A binder at this site on an NmrA family NAD(P)-binding protein from Actinomycetes faced two chemical tasks: satisfying the backbone hydrogen-bonding groups along the edge of a β-strand, and covering the largely nonpolar helix beside it. The starting design was a 94-residue minibinder. All complexes were modeled and all binding outcomes predicted from those models; nothing was measured.

Target sequence: MWTIIKPGFFMENFRLDASYLLPRGVEGGIVSVLKPSTRLSLVAVHDIGVTVAAAVAEPARFHRVELELASDHLPMTAIAETLGRALGAPLTAPDMTEAEALAAGMPAYAGLSMELMNLAGQPARPEFARELGIPLTSFETWTRTGL

Starting binder sequence: KVARAAVDRDDDNDFFELHLHFPDDDDDDDDDDDDDASGLLVIELDGGTFDFVVTRDDDGDLFLRAPDGAVSASDGNVEEAITAIFDAFLKDRR

Predicted structure:
Amino acid sequence: MWTIIKPGFFMENFRLDASYLLPRGVEGGIVSVLKPSTRLSLVAVHDIGVTVAAAVAEPARFHRVELELASDHLPMTAIAETLGRALGAPLTAPDMTEAEALAAGMPAYAGLSMELMNLAGQPARPEFARELGIPLTSFETWTRTGL
Amino acid sequence: KVARAAVDRDDDNDFFELHLHFPDDDDDDDDDDDDDASGLLVIELDGGTFDFVVTRDDDGDLFLRAPDGAVSASDGNVEEAITAIFDAFLKDRR
Repeated sequence: MWTIIKPGFFMENFRLDASYLLPRGVEGGIVSVLKPSTRLSLVAVHDIGVTVAAAVAEPARFHRVELELASDHLPMTAIAETLGRALGAPLTAPDMTEAEALAAGMPAYAGLSMELMNLAGQPARPEFARELGIPLTSFETWTRTGL
Repeated sequence: KVARAAVDRDDDNDFFELHLHFPDDDDDDDDDDDDDASGLLVIELDGGTFDFVVTRDDDGDLFLRAPDGAVSASDGNVEEAITAIFDAFLKDRR
């Protein structure tokens, strides 16, 4: 029996201490080549843990499943608005070039994967895990408990 | 130690996959030994893999054990163990 779990974009990437999407703190805003309309298949790390626990408890139920795991699916504009409310500051979805993002502190390794997300999106969707009975954490809920 | 090398493998766009493997139990042998509960969890991160043995004890509780013995979790702790692995990876990625 086998199962494959394929997590989406980690919500934890938006934490200040991750130095990934907010490399200059809240005052520097979101730094990314992800476009305002790009939708992310977000996943809370806790939901990965819940999913693994469910799969090891019931291997036959997950047999031959390739789960594209997402907790939420939102455009960058909605992500920025939700994050800004949680952090107590106005945040917007950036529309910047790679050169601008690198100069503002985007990690060098992030640009290629983010441009591929702009072009092709991400396949994970919350309904896939919900169909398996897995409880999920919305991005808004995550910003209150995991940020 | 683990994640930074995976940037060079990022051209296939697979950052992370978790593979669960359990032996087939179509065996009718009545020796119902404890190895029937054994499984393998492979966590593929950027630039590396982590292998965990998954076992059940006599009470039916699940355990995750790294080969070096550094990580162990029960049913109530599997979520926390997996969460901790990914949290550590994300912090080390900088």

In the starting model, Leu18, Leu20 and Phe22 of the binder's first strand formed backbone hydrogen bonds with target Ile5, Thr3 and Met1, respectively. The binder's helix lay across the target helix from Val45 to Ala53, and its C-terminal residues reached toward target Phe10, Asn13 and Asp17. A script chose the binder mutations. Each mutant was built on and compared with the best design so far, and only improvements were carried forward.

## Mutant 1

p.Asn13Arg + p.Phe22Trp was predicted to leave stability essentially unchanged. Binder loop position 13 had no persistent target contact with either residue. At strand position 22, tryptophan kept the backbone bond to target Met1 and the packing against Met1, Val56 and Pro59, suggesting room for a larger ring but little to gain from it.

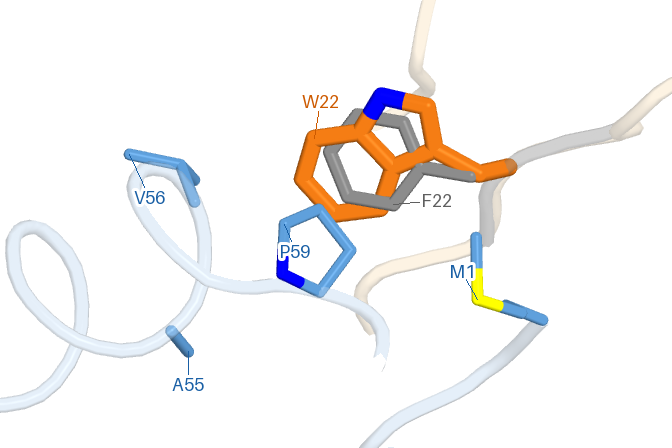
Binder mutation p.Phe22Trp near target Met1, Ala55, Val56 and Pro59, with the old side chain gray, the new one orange and target residues blue. These views use one predicted model apiece and draw its polar contacts as dashes; the text follows the consensus of the predictions, so the two can differ.

## Mutant 2

p.Leu62Ile + p.Glu79Tyr was expected neither to help nor to hurt. Binder Ile62, in the fourth strand, met target Val56 as leucine had. In the binder helix, Tyr79 stayed over target Gly49 and Val50 and added packing and a hydrogen bond with His46. Losses elsewhere, including the bond from binder Arg94 to the target Asp17 backbone, may have offset this.

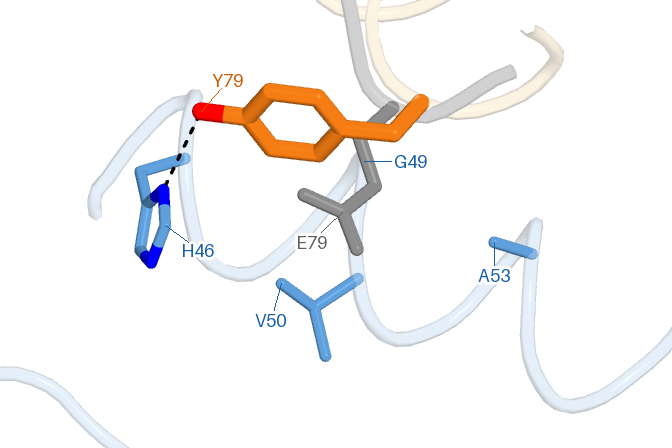
p.Glu79Tyr beside target His46, Gly49, Val50 and Ala53.

## Mutant 3

p.Glu17Asp + p.Leu90Tyr was predicted to destabilize the complex severely. Binder Glu17 had rested against target Lys6, and the helical Leu90 against target Phe10 and Glu12. Aspartate shortened the first side chain, while tyrosine put a bulky, polar-tipped ring in place of the second. The mutant could not be placed reliably on the target, so its contacts offered no explanation.

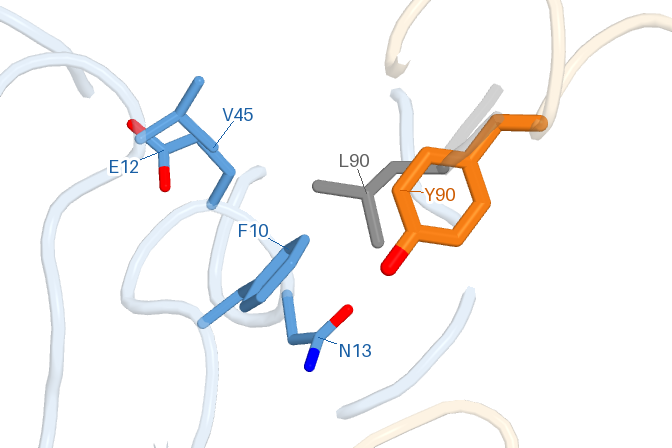
p.Leu90Tyr with target Phe10, Glu12, Asn13 and Val45.

## Mutant 4

p.Leu20Val + p.Arg94Glu was expected to hurt binding. Binder Leu20 had packed against target Thr3, Ala55 and Val56, and the terminal Arg94 had hydrogen-bonded to the target Asp17 backbone. Glutamate cannot donate that bond and might be repelled by the aspartate. However, the binding mode was uncertain, and the two mutations could not be separated.

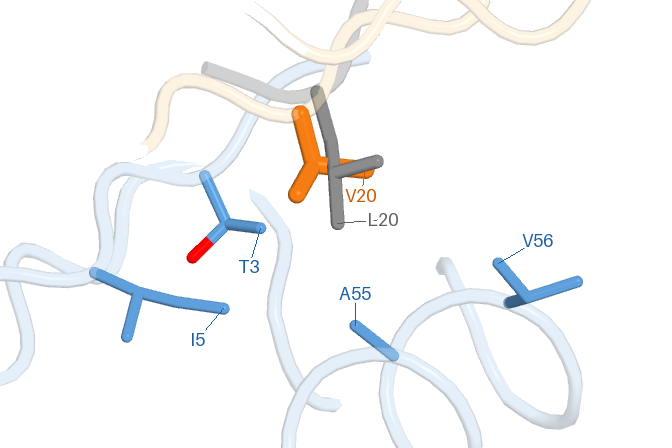
p.Leu20Val among target Thr3, Ile5, Ala55 and Val56.

## Mutant 5

For p.Asn13His + p.Leu20Phe, the prediction was a less stable complex. Binder position 13 again made no lasting contact. Binder Phe20 kept its backbone bond to target Thr3 but exchanged contact with Val56 for Ile5 and Val52. The ring may have fitted poorly between the target's strand and helix.

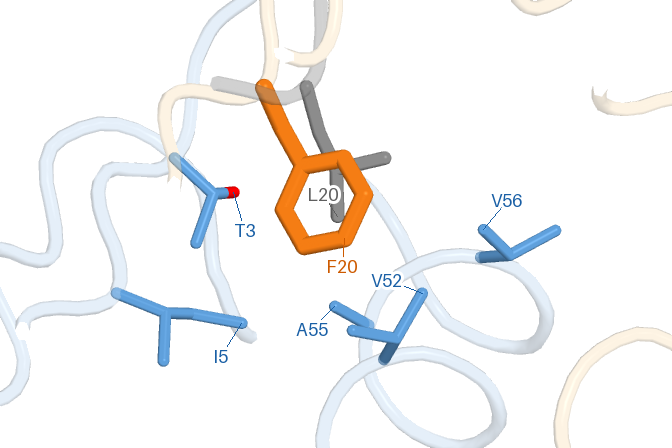
p.Leu20Phe among target Thr3, Ile5, Val52, Ala55 and Val56.

## Mutant 6

p.Glu79Ala + p.Arg93Lys had no appreciable predicted effect. Binder Ala79 still covered target Gly49 and Val50, suggesting that this contact needed little side chain. Binder Arg93, at the helix end, had hydrogen-bonded to target Asn13 and Tyr109 and packed against Tyr20 and Tyr109. Lysine only grazed Tyr109, so those interactions appeared dispensable in this mutant.

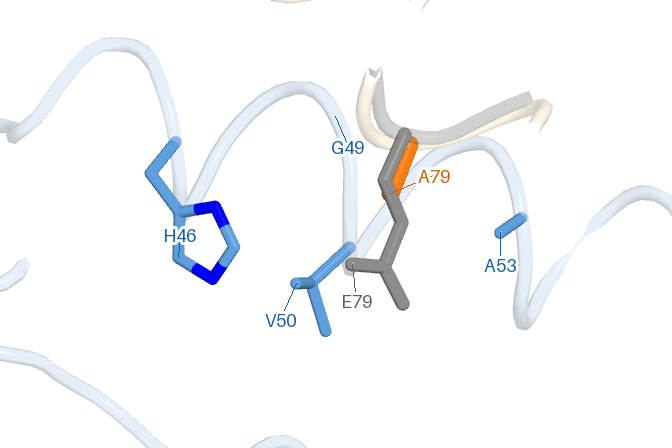
p.Glu79Ala facing target His46, Gly49, Val50 and Ala53.

## Mutant 7

p.Glu79Met + p.Leu90Tyr was predicted to destabilize the complex. No dependable arrangement emerged to show whether the original packing, binder Glu79 on target Gly49 and Val50 and binder Leu90 on target Phe10 and Glu12, survived. Tyr90 was shared with mutant 3, whereas position 79 had tolerated both large and small residues. Crowding by the tyrosine was therefore plausible, though not tested alone.

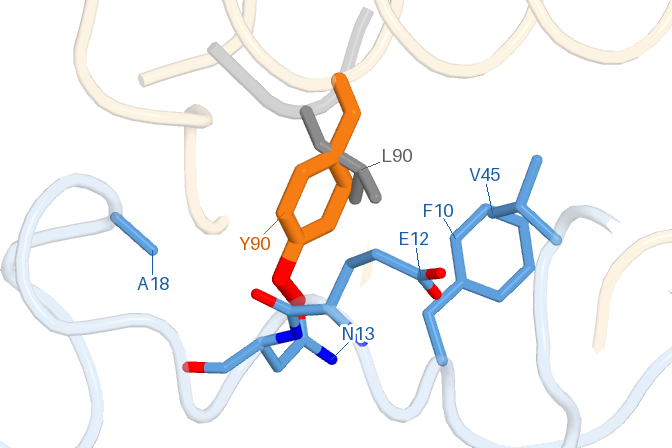
p.Leu90Tyr near target Phe10, Glu12, Asn13, Ala18 and Val45.

## Mutant 8

Binding was expected to suffer with p.Glu79Phe + p.Arg93Ile. Binder Phe79 packed against target His46, Gly49 and Val50, like tyrosine but without its hydrogen bond. Binder Ile93 lost the arginine's contacts, the binder shifted, and its Arg94 no longer bonded to target Asp17. Since lysine had been tolerated at 93, removing the positive charge may have mattered more than losing the hydrogen bonds, although Phe79 could also have contributed.

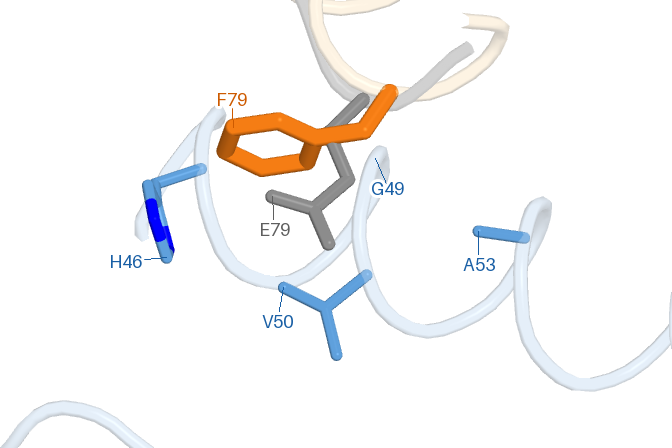
p.Glu79Phe against target His46, Gly49, Val50 and Ala53.

## Mutant 9

p.Val7Asp + p.Glu17Asp left predicted stability about where it was. Binder loop position 7 had no steady target partner before or after. The binder moved, and its Asp17 touched target Ile4 instead of Lys6. Tolerance of the shorter acid here added to the suspicion that Tyr90 was the liability in mutant 3.

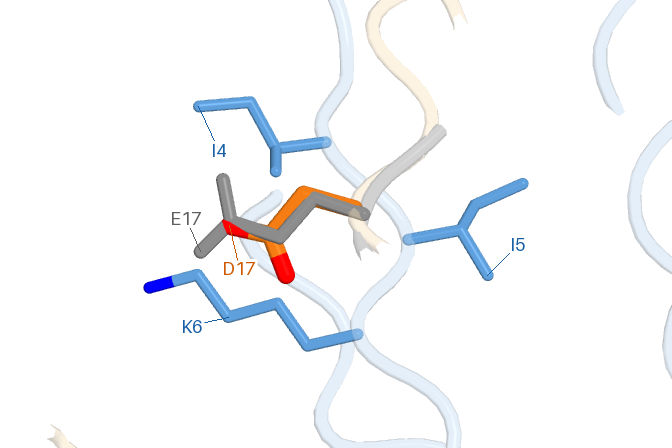
p.Glu17Asp alongside target Ile4, Ile5 and Lys6.

## Mutant 10

p.Val2Arg + p.Ala3Lys was predicted to stabilize the complex and became the best design so far. Neither position, in the binder's N-terminal loop, contacted the target consistently before or after, so contacts did not explain the gain. Added positive charge might have eased repulsion within this very acidic binder, but that was conjecture.

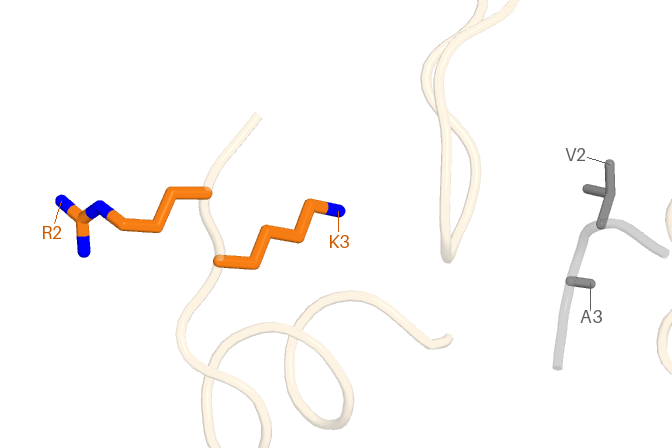
p.Val2Arg + p.Ala3Lys, with the old binder overlaid on the new pose and no target residue near enough to draw.

## Mutant 11

p.Leu20Phe + p.Val54Arg was expected to hurt. Binder Phe20 lost the leucine's backbone bond to target Thr3 and its packing on Thr3 and Val56. Binder Arg54, in the third strand, retained target Val56 and reached Pro59. The binder repositioned: its Leu18 let go of target Ile5, and its Leu40 paired with target Met1 and Thr3. As in mutant 5, the ring at 20 may have been too bulky, though a charge beside target Val56 was another possible cause.

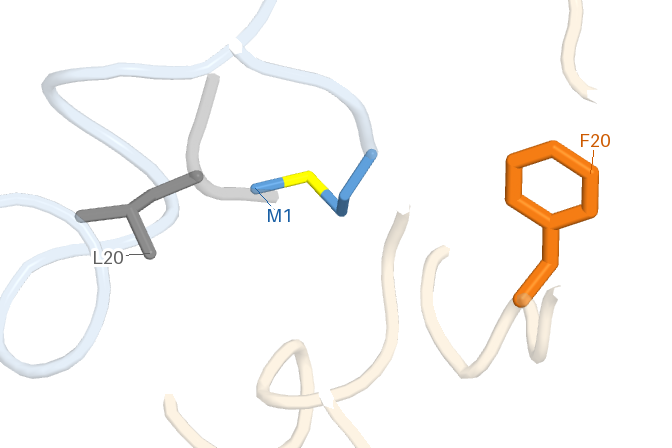
p.Leu20Phe and target Met1, with the old binder overlaid on the new pose.

## Mutant 12

A large destabilization was predicted for p.Asp24Glu + p.Val78Glu. Lengthening binder loop residue Asp24 was accompanied by loss of its hydrogen bond to the target Met1 backbone. Binder Val78 had packed on target Val52 and Ala53, whereas glutamate scarcely reached Ala53, and the binder helix slid to different contacts. Burying a carboxylate against that nonpolar surface would probably be costly, but either mutation could have caused the movement.

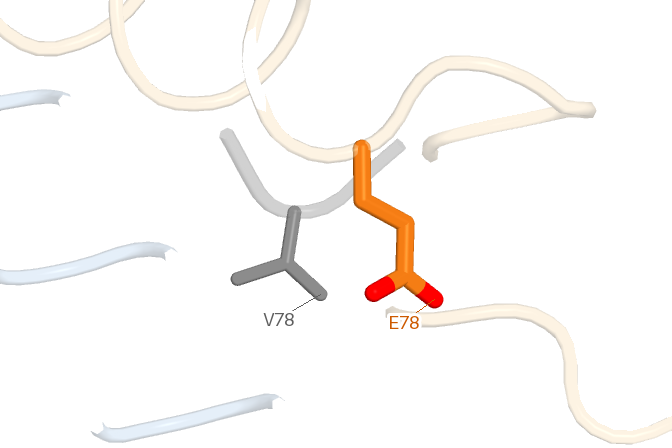
p.Val78Glu, with the old binder overlaid on the new pose and no target residue within drawing range.

## Mutant 13

p.Leu18Ile + p.Ile82Val was expected to help, and both mutations were carried forward. Binder Ile18 kept its backbone bond and packing with target Ile5 while trading Pro7 and Ile48 for Val52. In the binder helix, Val82 released target Ile48 but still covered Gly49 and Val52. Binder Leu20 also regained target Ala55. Isoleucine's preference for strands and a smaller residue opposite the target glycine may together have improved the fit.

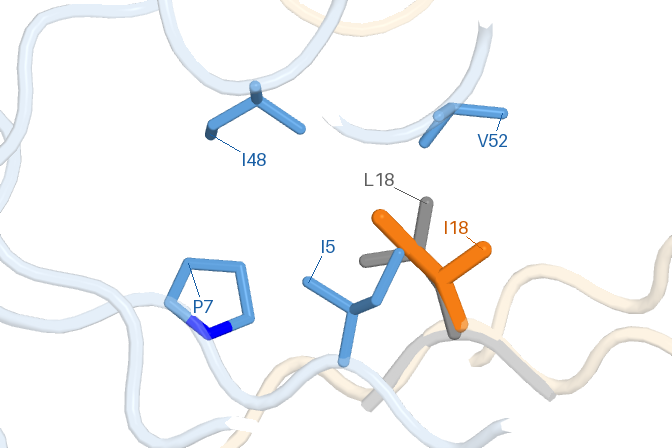
p.Leu18Ile among target Ile5, Pro7, Ile48 and Val52.

## Mutant 14

p.Leu20Val + p.Val54Ile was predicted to stabilize the complex and replaced the best design so far. Binder Val20 preserved the backbone bond to target Thr3 and the packing on Thr3, Ala55 and Val56. Binder Ile54 packed against target Val56, which valine had only brushed, and binder His21 gained target Trp2. The shorter, strand-favoring residue and the longer one may have complemented each other. Val20 had fared differently in mutant 4, pointing to Glu94 or the different background there.

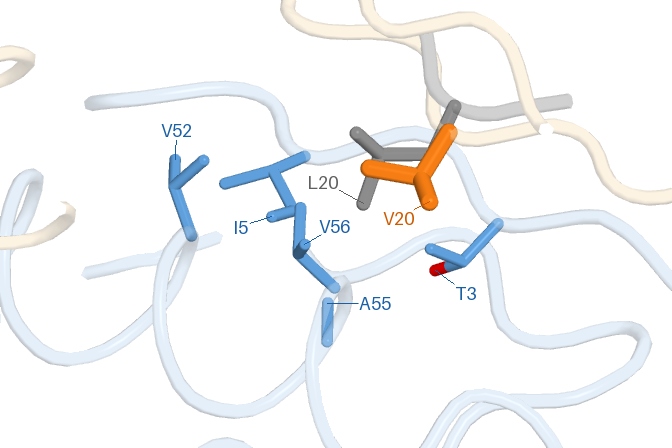
p.Leu20Val with target Thr3, Ile5, Val52, Ala55 and Val56.

## Mutant 15

p.Asp12Ser + p.Leu41Arg was expected to hurt substantially. Binder loop position 12 had no regular target contact in either form. Binder Leu41, in the second strand, had packed on target Val52, and arginine did not. The binder shifted, separating its Val20 from target Val56 and its Phe22 and Asp24 from target Met1. A long, charged side chain was probably unsuited to this hydrophobic contact.

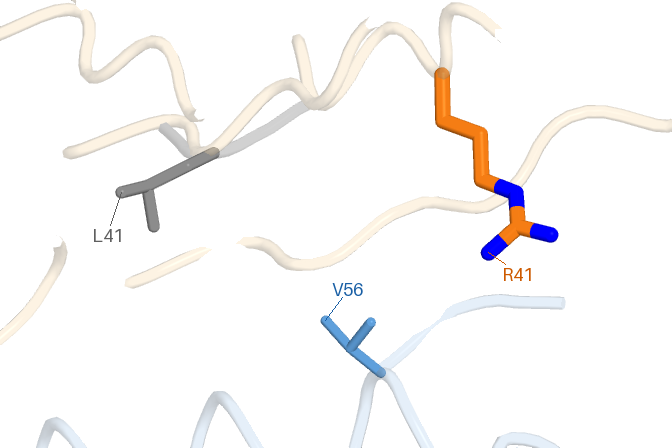
p.Leu41Arg and target Val56, with the old binder overlaid on the new pose.

## Mutant 16

p.Leu41Arg + p.Thr83Ile was predicted to destabilize the complex strongly. Binder Ile83, in the helix, kept target Val45 and added His46, but binder Arg41 again lost target Val52. The binder moved, and its Val20 left target Ala55 and Val56. The similar outcome with a different partner mutation implicated Arg41 and left the effect of Ile83 unresolved.

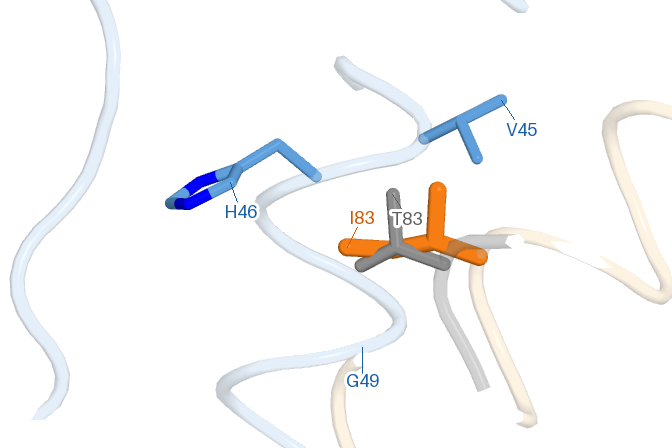
p.Thr83Ile beside target Val45, His46 and Gly49.

## Final design and site preferences

The best design overall was mutant 14, carrying p.Val2Arg + p.Ala3Lys + p.Leu18Ile + p.Leu20Val + p.Val54Ile + p.Ile82Val. It was predicted to form a much more stable complex than the starting design, with a confidently modeled interface.

Final binder sequence: KRKRAAVDRDDDNDFFEIHVHFPDDDDDDDDDDDDDASGLLVIELDGGTFDFVITRDDDGDLFLRAPDGAVSASDGNVEEAVTAIFDAFLKDRR

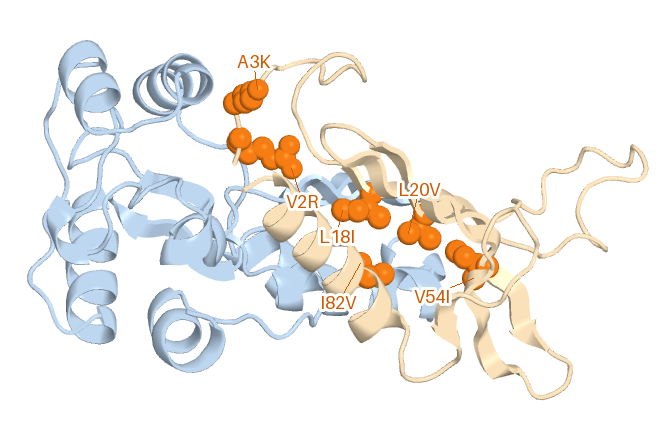
The final complex, with the target pale blue, the binder pale orange and side chains differing from the start shown as orange spheres.

The predictions favored backbone pairing of binder positions 18, 20 and 22 with target Ile5, Thr3 and Met1, with binder Asp24 bonding to the Met1 backbone. Compact, β-branched side chains suited 18 and 20, while 22 accepted either aromatic tried. The target helix favored nonpolar cover: binder Leu41 and Val82 on Val52, Val78 on Ala53, and Ile54 and Leu62 on Val56. Binder Phe86 and Leu90 covered target Phe10, and binder Arg93 and Arg94 supplied hydrogen bonds to target Asn13 and Asp17. Position 79 tolerated varied side chains, and basic residues at 2 and 3 were favored without steady contact.

With the caveat that every mutation was tested in a pair, the predictions argued most consistently against arginine at binder position 41, phenylalanine at 20 and tyrosine at 90. More tentatively, they disfavored charge at 54 or 78, lengthening Asp24, and removing the positive charge at 93 or 94.